Researcher: The target is a DksA/TraR C4-type zinc finger domain-containing protein from Cystobacterineae, possibly just one domain of it.

Its sequence is: MNMELLAREAQEALRQRSHRLRARASSGVEGLSFTQAEEQELRDIEDALARIAHGEFGRCARCGGAMGRHRLRAVPEARHCLTCAALAR

The starting design, an 82-residue minibinder, is: MSREEIERKLSPEEREFIRLQTEALKAPGKSQNAEIRFPGGDVLTYRDASRLYAEEARKILRKNFPGASDREIEEAVRYLMQ

Modelled complex:
Amino acid sequence: MNMELLAREAQEALRQRSHRLRARASSGVEGLSFTQAEEQELRDIEDALARIAHGEFGRCARCGGAMGRHRLRAVPEARHCLTCAALAR
Amino acid sequence: MSREEIERKLSPEEREFIRLQTEALKAPGKSQNAEIRFPGGDVLTYRDASRLYAEEARKILRKNFPGASDREIEEAVRYLMQ
């Protein structure tokens, strides 16, 4: 699978997740209401979409190294390769 | 939440990622300092891999089970790491 196709799949998945989160929150009693976890997930989604838009998807934000394709399909919002993620506490 | 519920909710990609991580962590003879190789080429100690796997599993579970309590998530992570 080439990286362009993977980034496109990730973009679609991330947009659908954002839409579902916003739709759920807006169906509450009054306006949008996000938990801390939901706010963090939306931030992670937006950051990942920005990386895709800038051609940076699939690269570790710390070291610039390539990230695993299976992981990118499972967790497209991931910022770091496993090595750099392990160093962050 | 049960293993059946988890498998039903997770995407094929999420299930494969968890399967690969779980198999890597169950290798016989490992110590906390043993090195584990992952499909992307990364090499981590068992200690670091176990910690990171738990963190990644929590993320996957929370996005698939947004109403689950912290306790339910931690129990599910422990169950998956068996």
């Amino acid at each position: 699978m080439n990286m362009e196709l993977l980034a496109r799949e990730a973009q679609e998945a991330l947009r659908q997740r954002s839409h579902r989160l916003r739709a759920r929150a807006s169906s509450g009693v009054e306006g949008l209401s996000f938990t801390q976890a939901e706010e963090q997930e939306l931030r992670d989604i937006e950051d990942a979409l920005a990386r895709i838009a800038h051609g940076e998807f699939g690269r570790c934000a710390r070291c610039g190294g390539a990230m695993g394709r299976h992981r990118l399909r499972a967790v497209p919002e991931a910022r770091h390769c496993l090595t750099c993620a392990a160093l962050a506490r | 939440m049960s293993r059946e519920e988890i498998e039903r909710k997770l995407s094929p990609e999420e299930r494969e990622f968890i399967r690969l991580q779980t198999e890597a962590l169950k290798a016989p003879g490992k110590s906390q300092n043993a090195e584990i190789r992952f499909p992307g080429g990364d090499v981590l100690t068992y200690r670091d891999a176990s910690r990171l796997y738990a963190e990644e599993a929590r993320k996957i579970l929370r996005k698939n089970f947004p109403g689950a309590s912290d306790r339910e998530i931690e129990e599910a992570v422990r169950y998956l790491m068996q």

Where does the binder sit?

Modeller: On a mostly helical surface, where the target's nonpolar Ala74, Val75, Leu82, Ala85 and Ala86 lie among several arginines. The binder faces it with its second and third helices and two strands. All structures and binding effects here are model predictions, untested by any assay.

Researcher: What about a variant with histidine in place of Val43 and methionine in place of Ile60?

Modeller: Val43 grazes target Thr83, while Ile60 rests against target Val75. Predicted binding is weaker, with no reliable placement on the target, and neither mutation can be blamed alone.

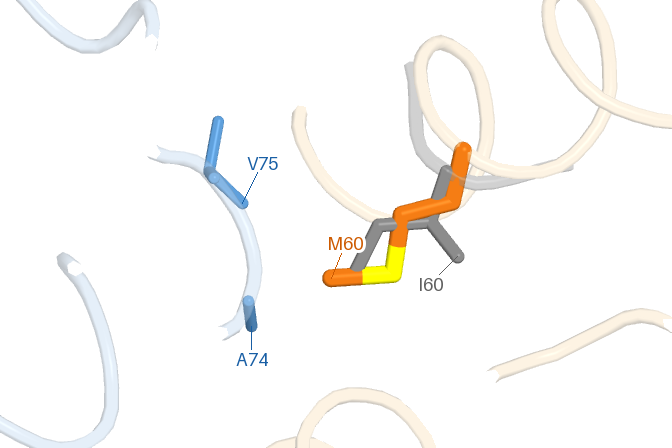
Methionine in place of Ile60, overlaid on the earlier pose near target Ala74 and Val75, with the old side chain gray, the new orange and target residues blue. Throughout, dashed lines are the polar contacts of just the one model drawn; the text goes by what most predictions agree on, which may be fewer bonds.

Researcher: And glutamate in place of Asp48?

Modeller: Asp48, in the third helix, touches target Ala86. The variant comes out behind in the prediction and has no clear docking position. Charge is unchanged, so the extra length may fit poorly.

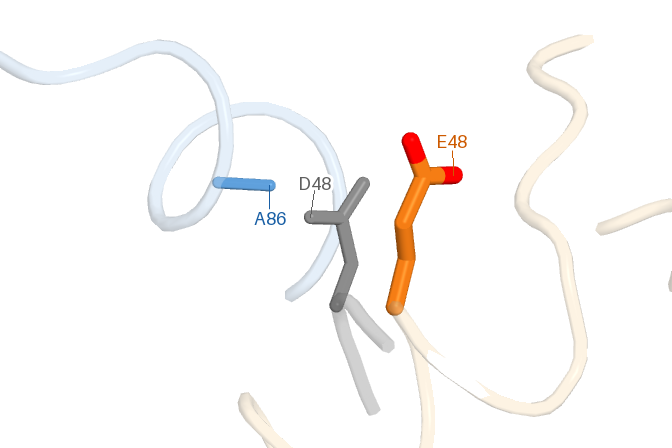
Glutamate in place of Asp48, near target Ala86.

Researcher: Aspartate in place of Glu56?

Modeller: Glu56, in the same helix, forms a salt bridge with target Arg71. Predicted binding is much stronger, and this becomes the parent sequence for subsequent mutations. Asp56 keeps the bridge and nestles against target Arg71 and Val75, though binder Lys63 loses its bridge to target Glu77. The shorter acid probably permits a closer fit.

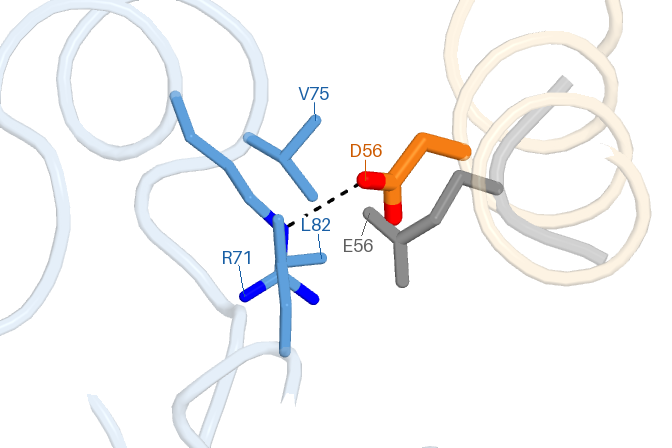
Aspartate in place of Glu56, near target Arg71, Val75 and Leu82.

Researcher: Asparagine in place of Phe17?

Modeller: This second-helix ring lies against target Arg71 and Ala74. The mutation is expected to reduce affinity sharply. No dependable complex emerges; a small polar group probably cannot replace the ring's broad surface.

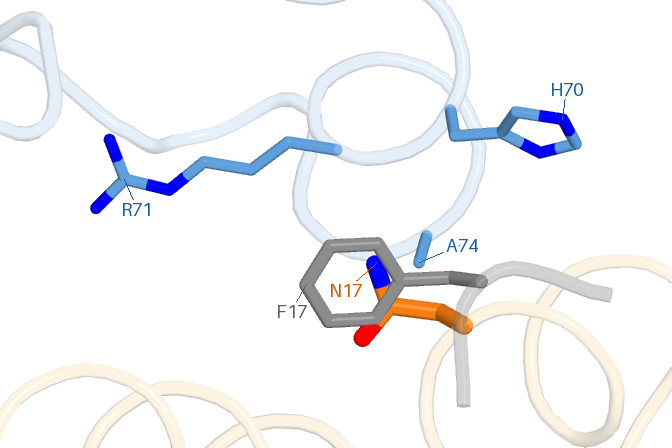
Asparagine in place of Phe17, near target His70, Arg71 and Ala74.

Researcher: How about methionine in place of Arg51?

Modeller: In the parent sequence, this third-helix arginine only brushes target Ala86 and Arg89. Predicted binding is essentially unchanged, so the mutation is not kept. Methionine leans on Arg89, apparently adding little.

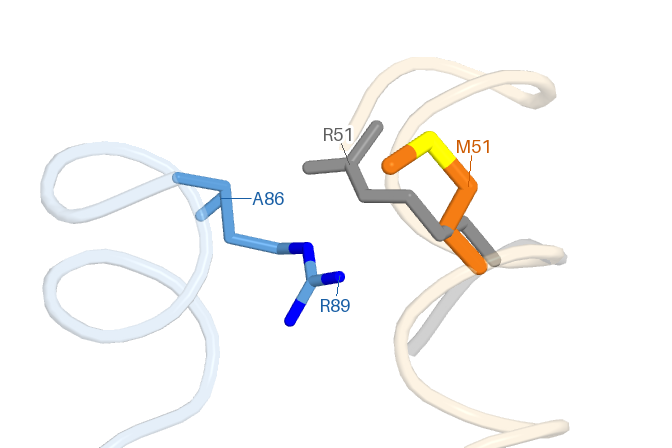
Methionine in place of Arg51, near target Ala86 and Arg89.

Researcher: Asparagine in place of Asp42?

Modeller: Asp42, on the second strand, touches target Leu82 and hydrogen-bonds to target Thr83. Predicted binding is weaker. Asparagine meets Thr83 without that bond, perhaps because a neutral amide is a poorer acceptor. Binder Asp48 also loses target Ala86, although Phe17 reaches target His70.

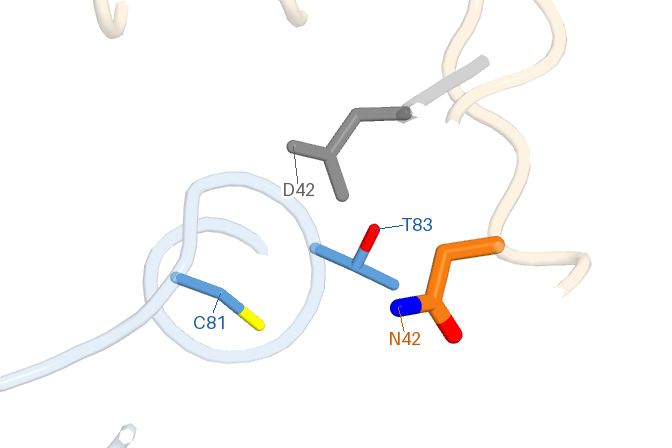
Asparagine in place of Asp42, with the old binder overlaid on the new pose, near target Cys81 and Thr83.

Researcher: Leucine in place of Phe17, together with tyrosine in place of Glu55?

Modeller: Phe17 covers target Arg71 and Ala74; Glu55, in the third helix, has no consistent partner. The pair comes out far behind in the prediction. Leucine keeps both contacts and tyrosine reaches target Ala85, but binder Asp42 loses its hydrogen bond, and Asp48 and Asp56 lose their respective contacts with target Ala86 and Val75. Either mutation could be responsible.

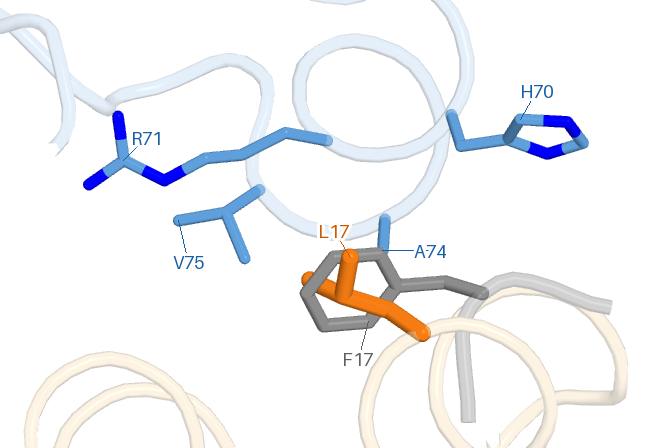
Leucine in place of Phe17, near target His70, Arg71, Ala74 and Val75.

Researcher: Proline in place of Glu55?

Modeller: That glutamate has no lasting contact with the target. Predicted binding is much weaker, and the binder's placement is uncertain. Proline may distort the helix, and losing the charge may matter too.

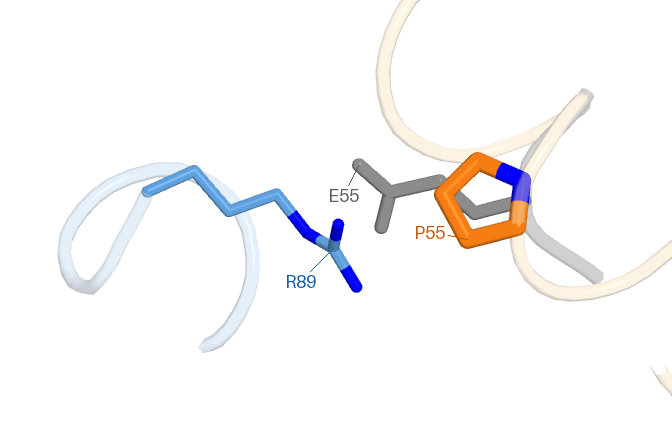
Proline in place of Glu55, near target Arg89.

Researcher: What does glutamate in place of Leu20 do?

Modeller: Leu20, in the second helix, rests on target His70. The variant comes out level in the prediction and is not carried forward. Glutamate keeps the contact and adds a hydrogen bond, which may just offset the cost of shedding water.

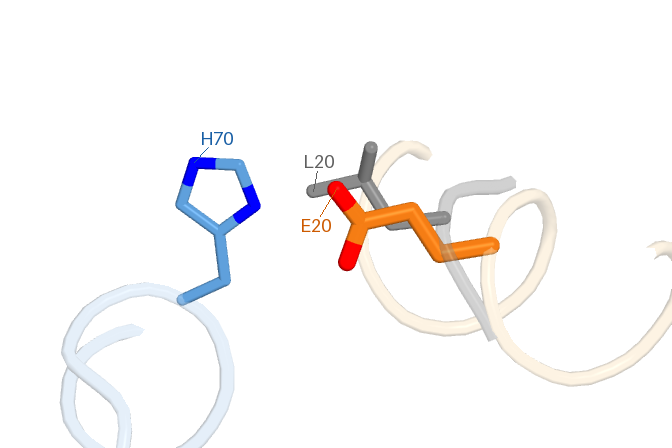
Glutamate in place of Leu20, near target His70.

Researcher: Histidine in place of Glu55?

Modeller: Again, the original residue has no regular partner. The mutation is expected to reduce affinity greatly, and no clear complex results. Contacts do not explain this, but every Glu55 replacement removes a negative charge that may complement the target's arginines.

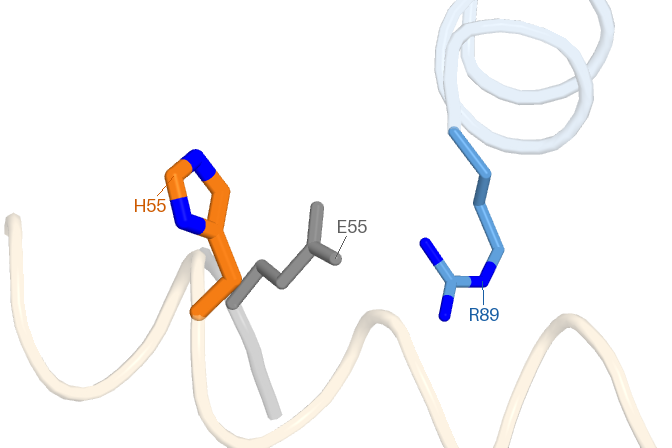
Histidine in place of Glu55, near target Arg89.

Researcher: Leucine in place of Asp42?

Modeller: The aspartate contacts target Leu82 and hydrogen-bonds to target Thr83. This variant comes out behind in the prediction. Leucine touches both but loses the bond, and binder Phe38 parts from Leu82. As with asparagine, the missing bond is a plausible cause.

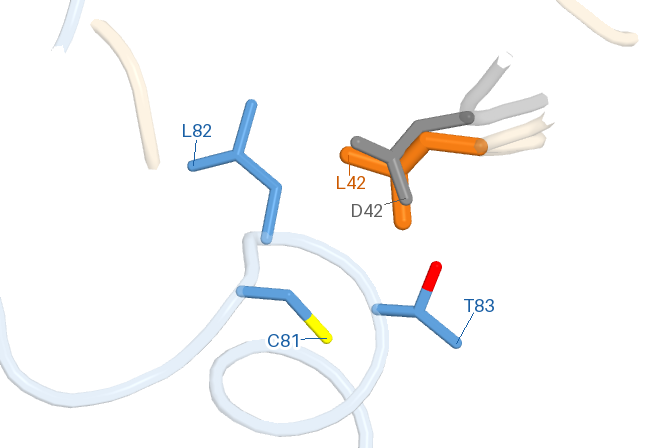
Leucine in place of Asp42, near target Cys81, Leu82 and Thr83.

Researcher: Serine in place of Leu20?

Modeller: The leucine sits against target His70. Predicted binding is weaker. Serine hardly reaches that ring, though binder Glu16 and Phe17 now engage it. Since glutamate is tolerated, reach seems more important here than hydrophobicity.

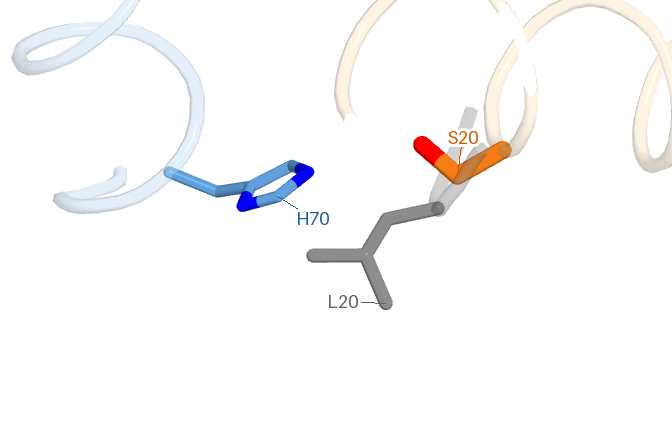
Serine in place of Leu20, near target His70.

Researcher: And isoleucine in place of both Phe17 and Arg51?

Modeller: Phe17 meets target Arg71 and Ala74, while Arg51 skims target Ala86 and Arg89. Predicted binding is far weaker. Ile17 touches target His70 and Arg71 but misses Ala74, and Ile51 contacts Arg89. Losing the ring would fit the other Phe17 results, but this pair does not isolate it.

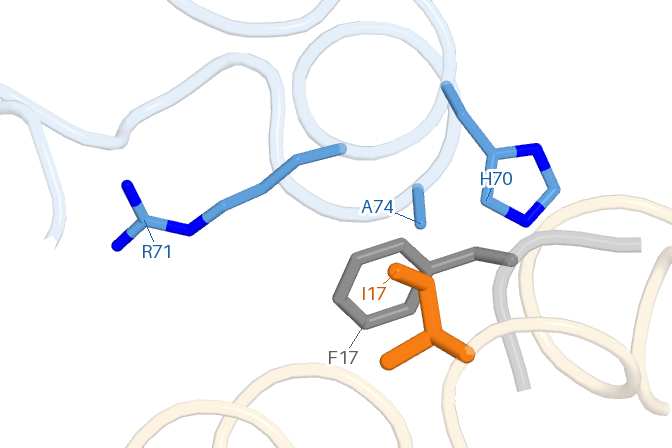
Isoleucine in place of Phe17, near target His70, Arg71 and Ala74.

Researcher: Aspartate in place of Lys63?

Modeller: This third-helix lysine lies against target Arg17, despite their like charges, and hydrogen-bonds to the backbone of target Ala74. The variant comes out far behind in the prediction, without a trustworthy pose. Aspartate cannot donate that bond and may repel target Glu77.

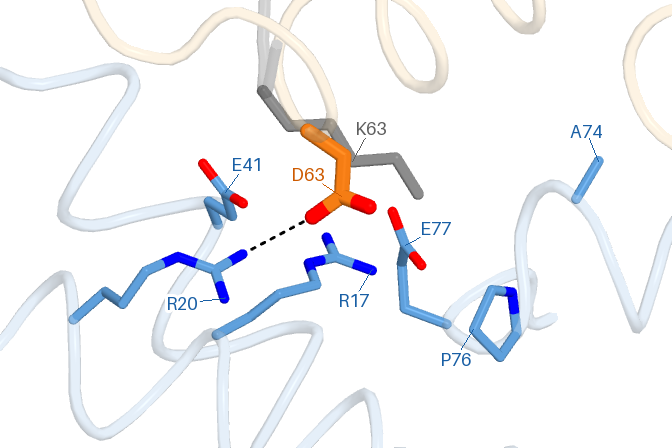
Aspartate in place of Lys63, near target Arg17, Arg20, Glu41, Ala74, Pro76 and Glu77.

Researcher: What about proline in place of Glu13?

Modeller: Glu13 lies along target Arg73 and forms a salt bridge with it. The mutation is expected to enhance affinity and joins the parent sequence. Proline keeps the contact without the bridge, while binder Lys63 regains its bridge to target Glu77. Near the start of the second helix, proline may steady the backbone.

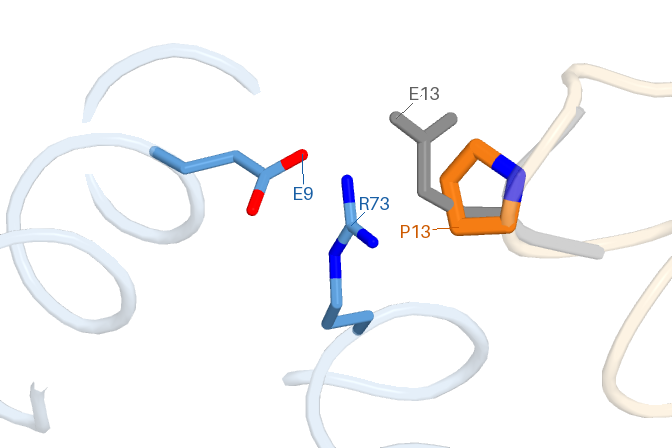
Proline in place of Glu13, near target Glu9 and Arg73.

Researcher: Leucine in place of Ile60?

Modeller: Ile60 presses against target Val75. Predicted binding is weaker. Leucine still touches Val75, and binder Pro66 gains target Arg24, so the contacts offer no explanation. Isoleucine's branching near the backbone, which methionine also lacks, may fit better.

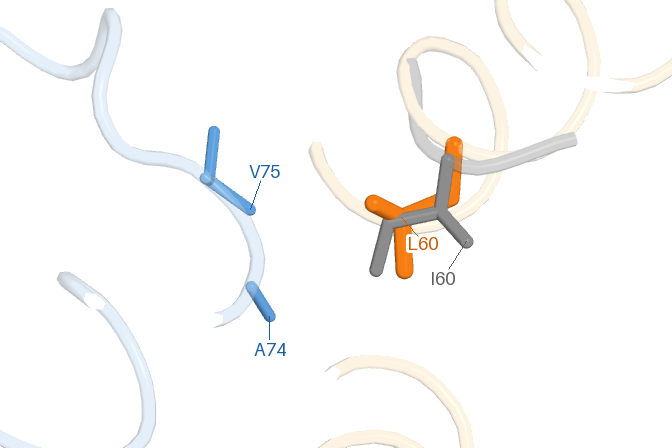
Leucine in place of Ile60, near target Ala74 and Val75.

Researcher: Phenylalanine in place of Asp48?

Modeller: Asp48 sits on target Ala86. The mutation is expected to reduce affinity substantially. The ring keeps that contact, but binder Asp42 and Arg51 lose hydrogen bonds to the target backbone at Thr83 and Ala86. Target Arg89 gains a bridge to binder Glu55 and a like-charged neighbour in Arg51. As with glutamate, the larger side chain may crowd this spot.

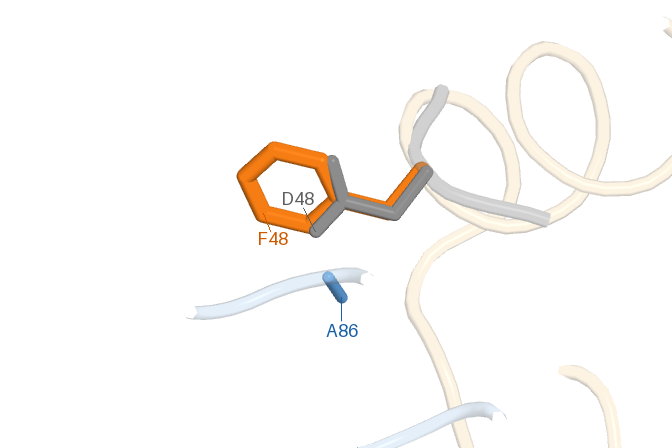
Phenylalanine in place of Asp48, near target Ala86.

Researcher: Tyrosine in place of Gln21, with arginine in place of Lys63?

Modeller: Gln21, in the second helix, has no persistent contact; Lys63 engages target Arg17, Glu77 and the Ala74 backbone. The variant comes out ahead in the prediction, and both mutations are kept. Tyrosine reaches target Leu82, while arginine preserves lysine's contacts despite the nearby charge of Arg17. Binder Phe17 gains target His70 and Asp42 bonds to the Leu82 backbone, though Arg51 loses its bond to target Ala86. Covering Leu82 may help, but neither mutation earns sole credit.

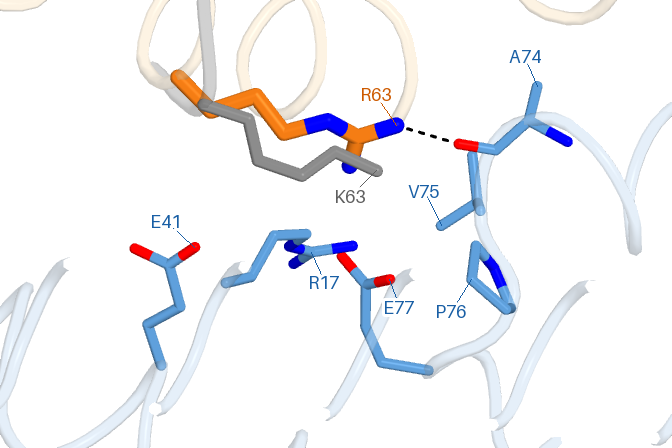
Arginine in place of Lys63, near target Arg17, Glu41, Ala74, Val75, Pro76 and Glu77.

Researcher: Which design is best overall?

Modeller: The one carrying Pro13, Tyr21, Asp56 and Arg63, whose predicted binding is much stronger than the starting design's, with a confidently modelled interface.

Its sequence is: MSREEIERKLSPPEREFIRLYTEALKAPGKSQNAEIRFPGGDVLTYRDASRLYAEDARKILRRNFPGASDREIEEAVRYLMQ

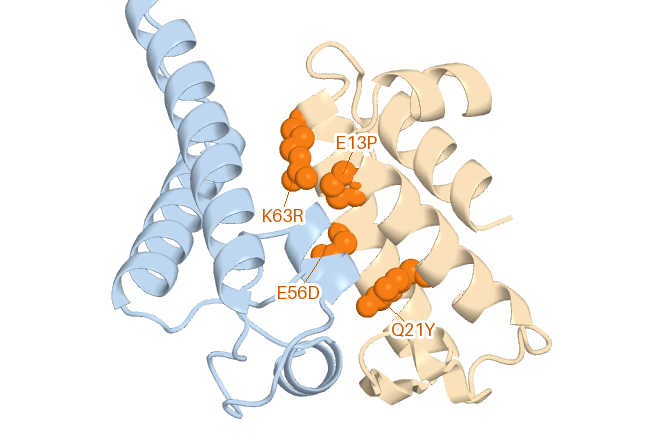
The final complex, with the target pale blue, the binder pale orange and side chains that differ from the start as orange spheres.

Researcher: What does this target want from a binder?

Modeller: The predictions favor well-fitted cover for its nonpolar surface: aromatic Phe17 over target His70, Arg71 and Ala74, and branched Ile60 on target Val75. Binder Tyr21, Phe38, Leu44 and Leu52 surround target Leu82, though none is varied alone.

They also favor short acids: Asp56 pairing with target Arg71, Asp42 bonding to target Thr83, and Asp48 beside target Ala86. On the binder, position 63 suits a long, positive hydrogen-bond donor, 13 suits proline, and 20 needs enough length to reach target His70. Position 51 tolerates methionine.

They argue against removing the binder's ring at 17, enlarging 48, neutralizing 42, putting an acid at 63, or replacing Glu55, which appears to matter even without a direct partner.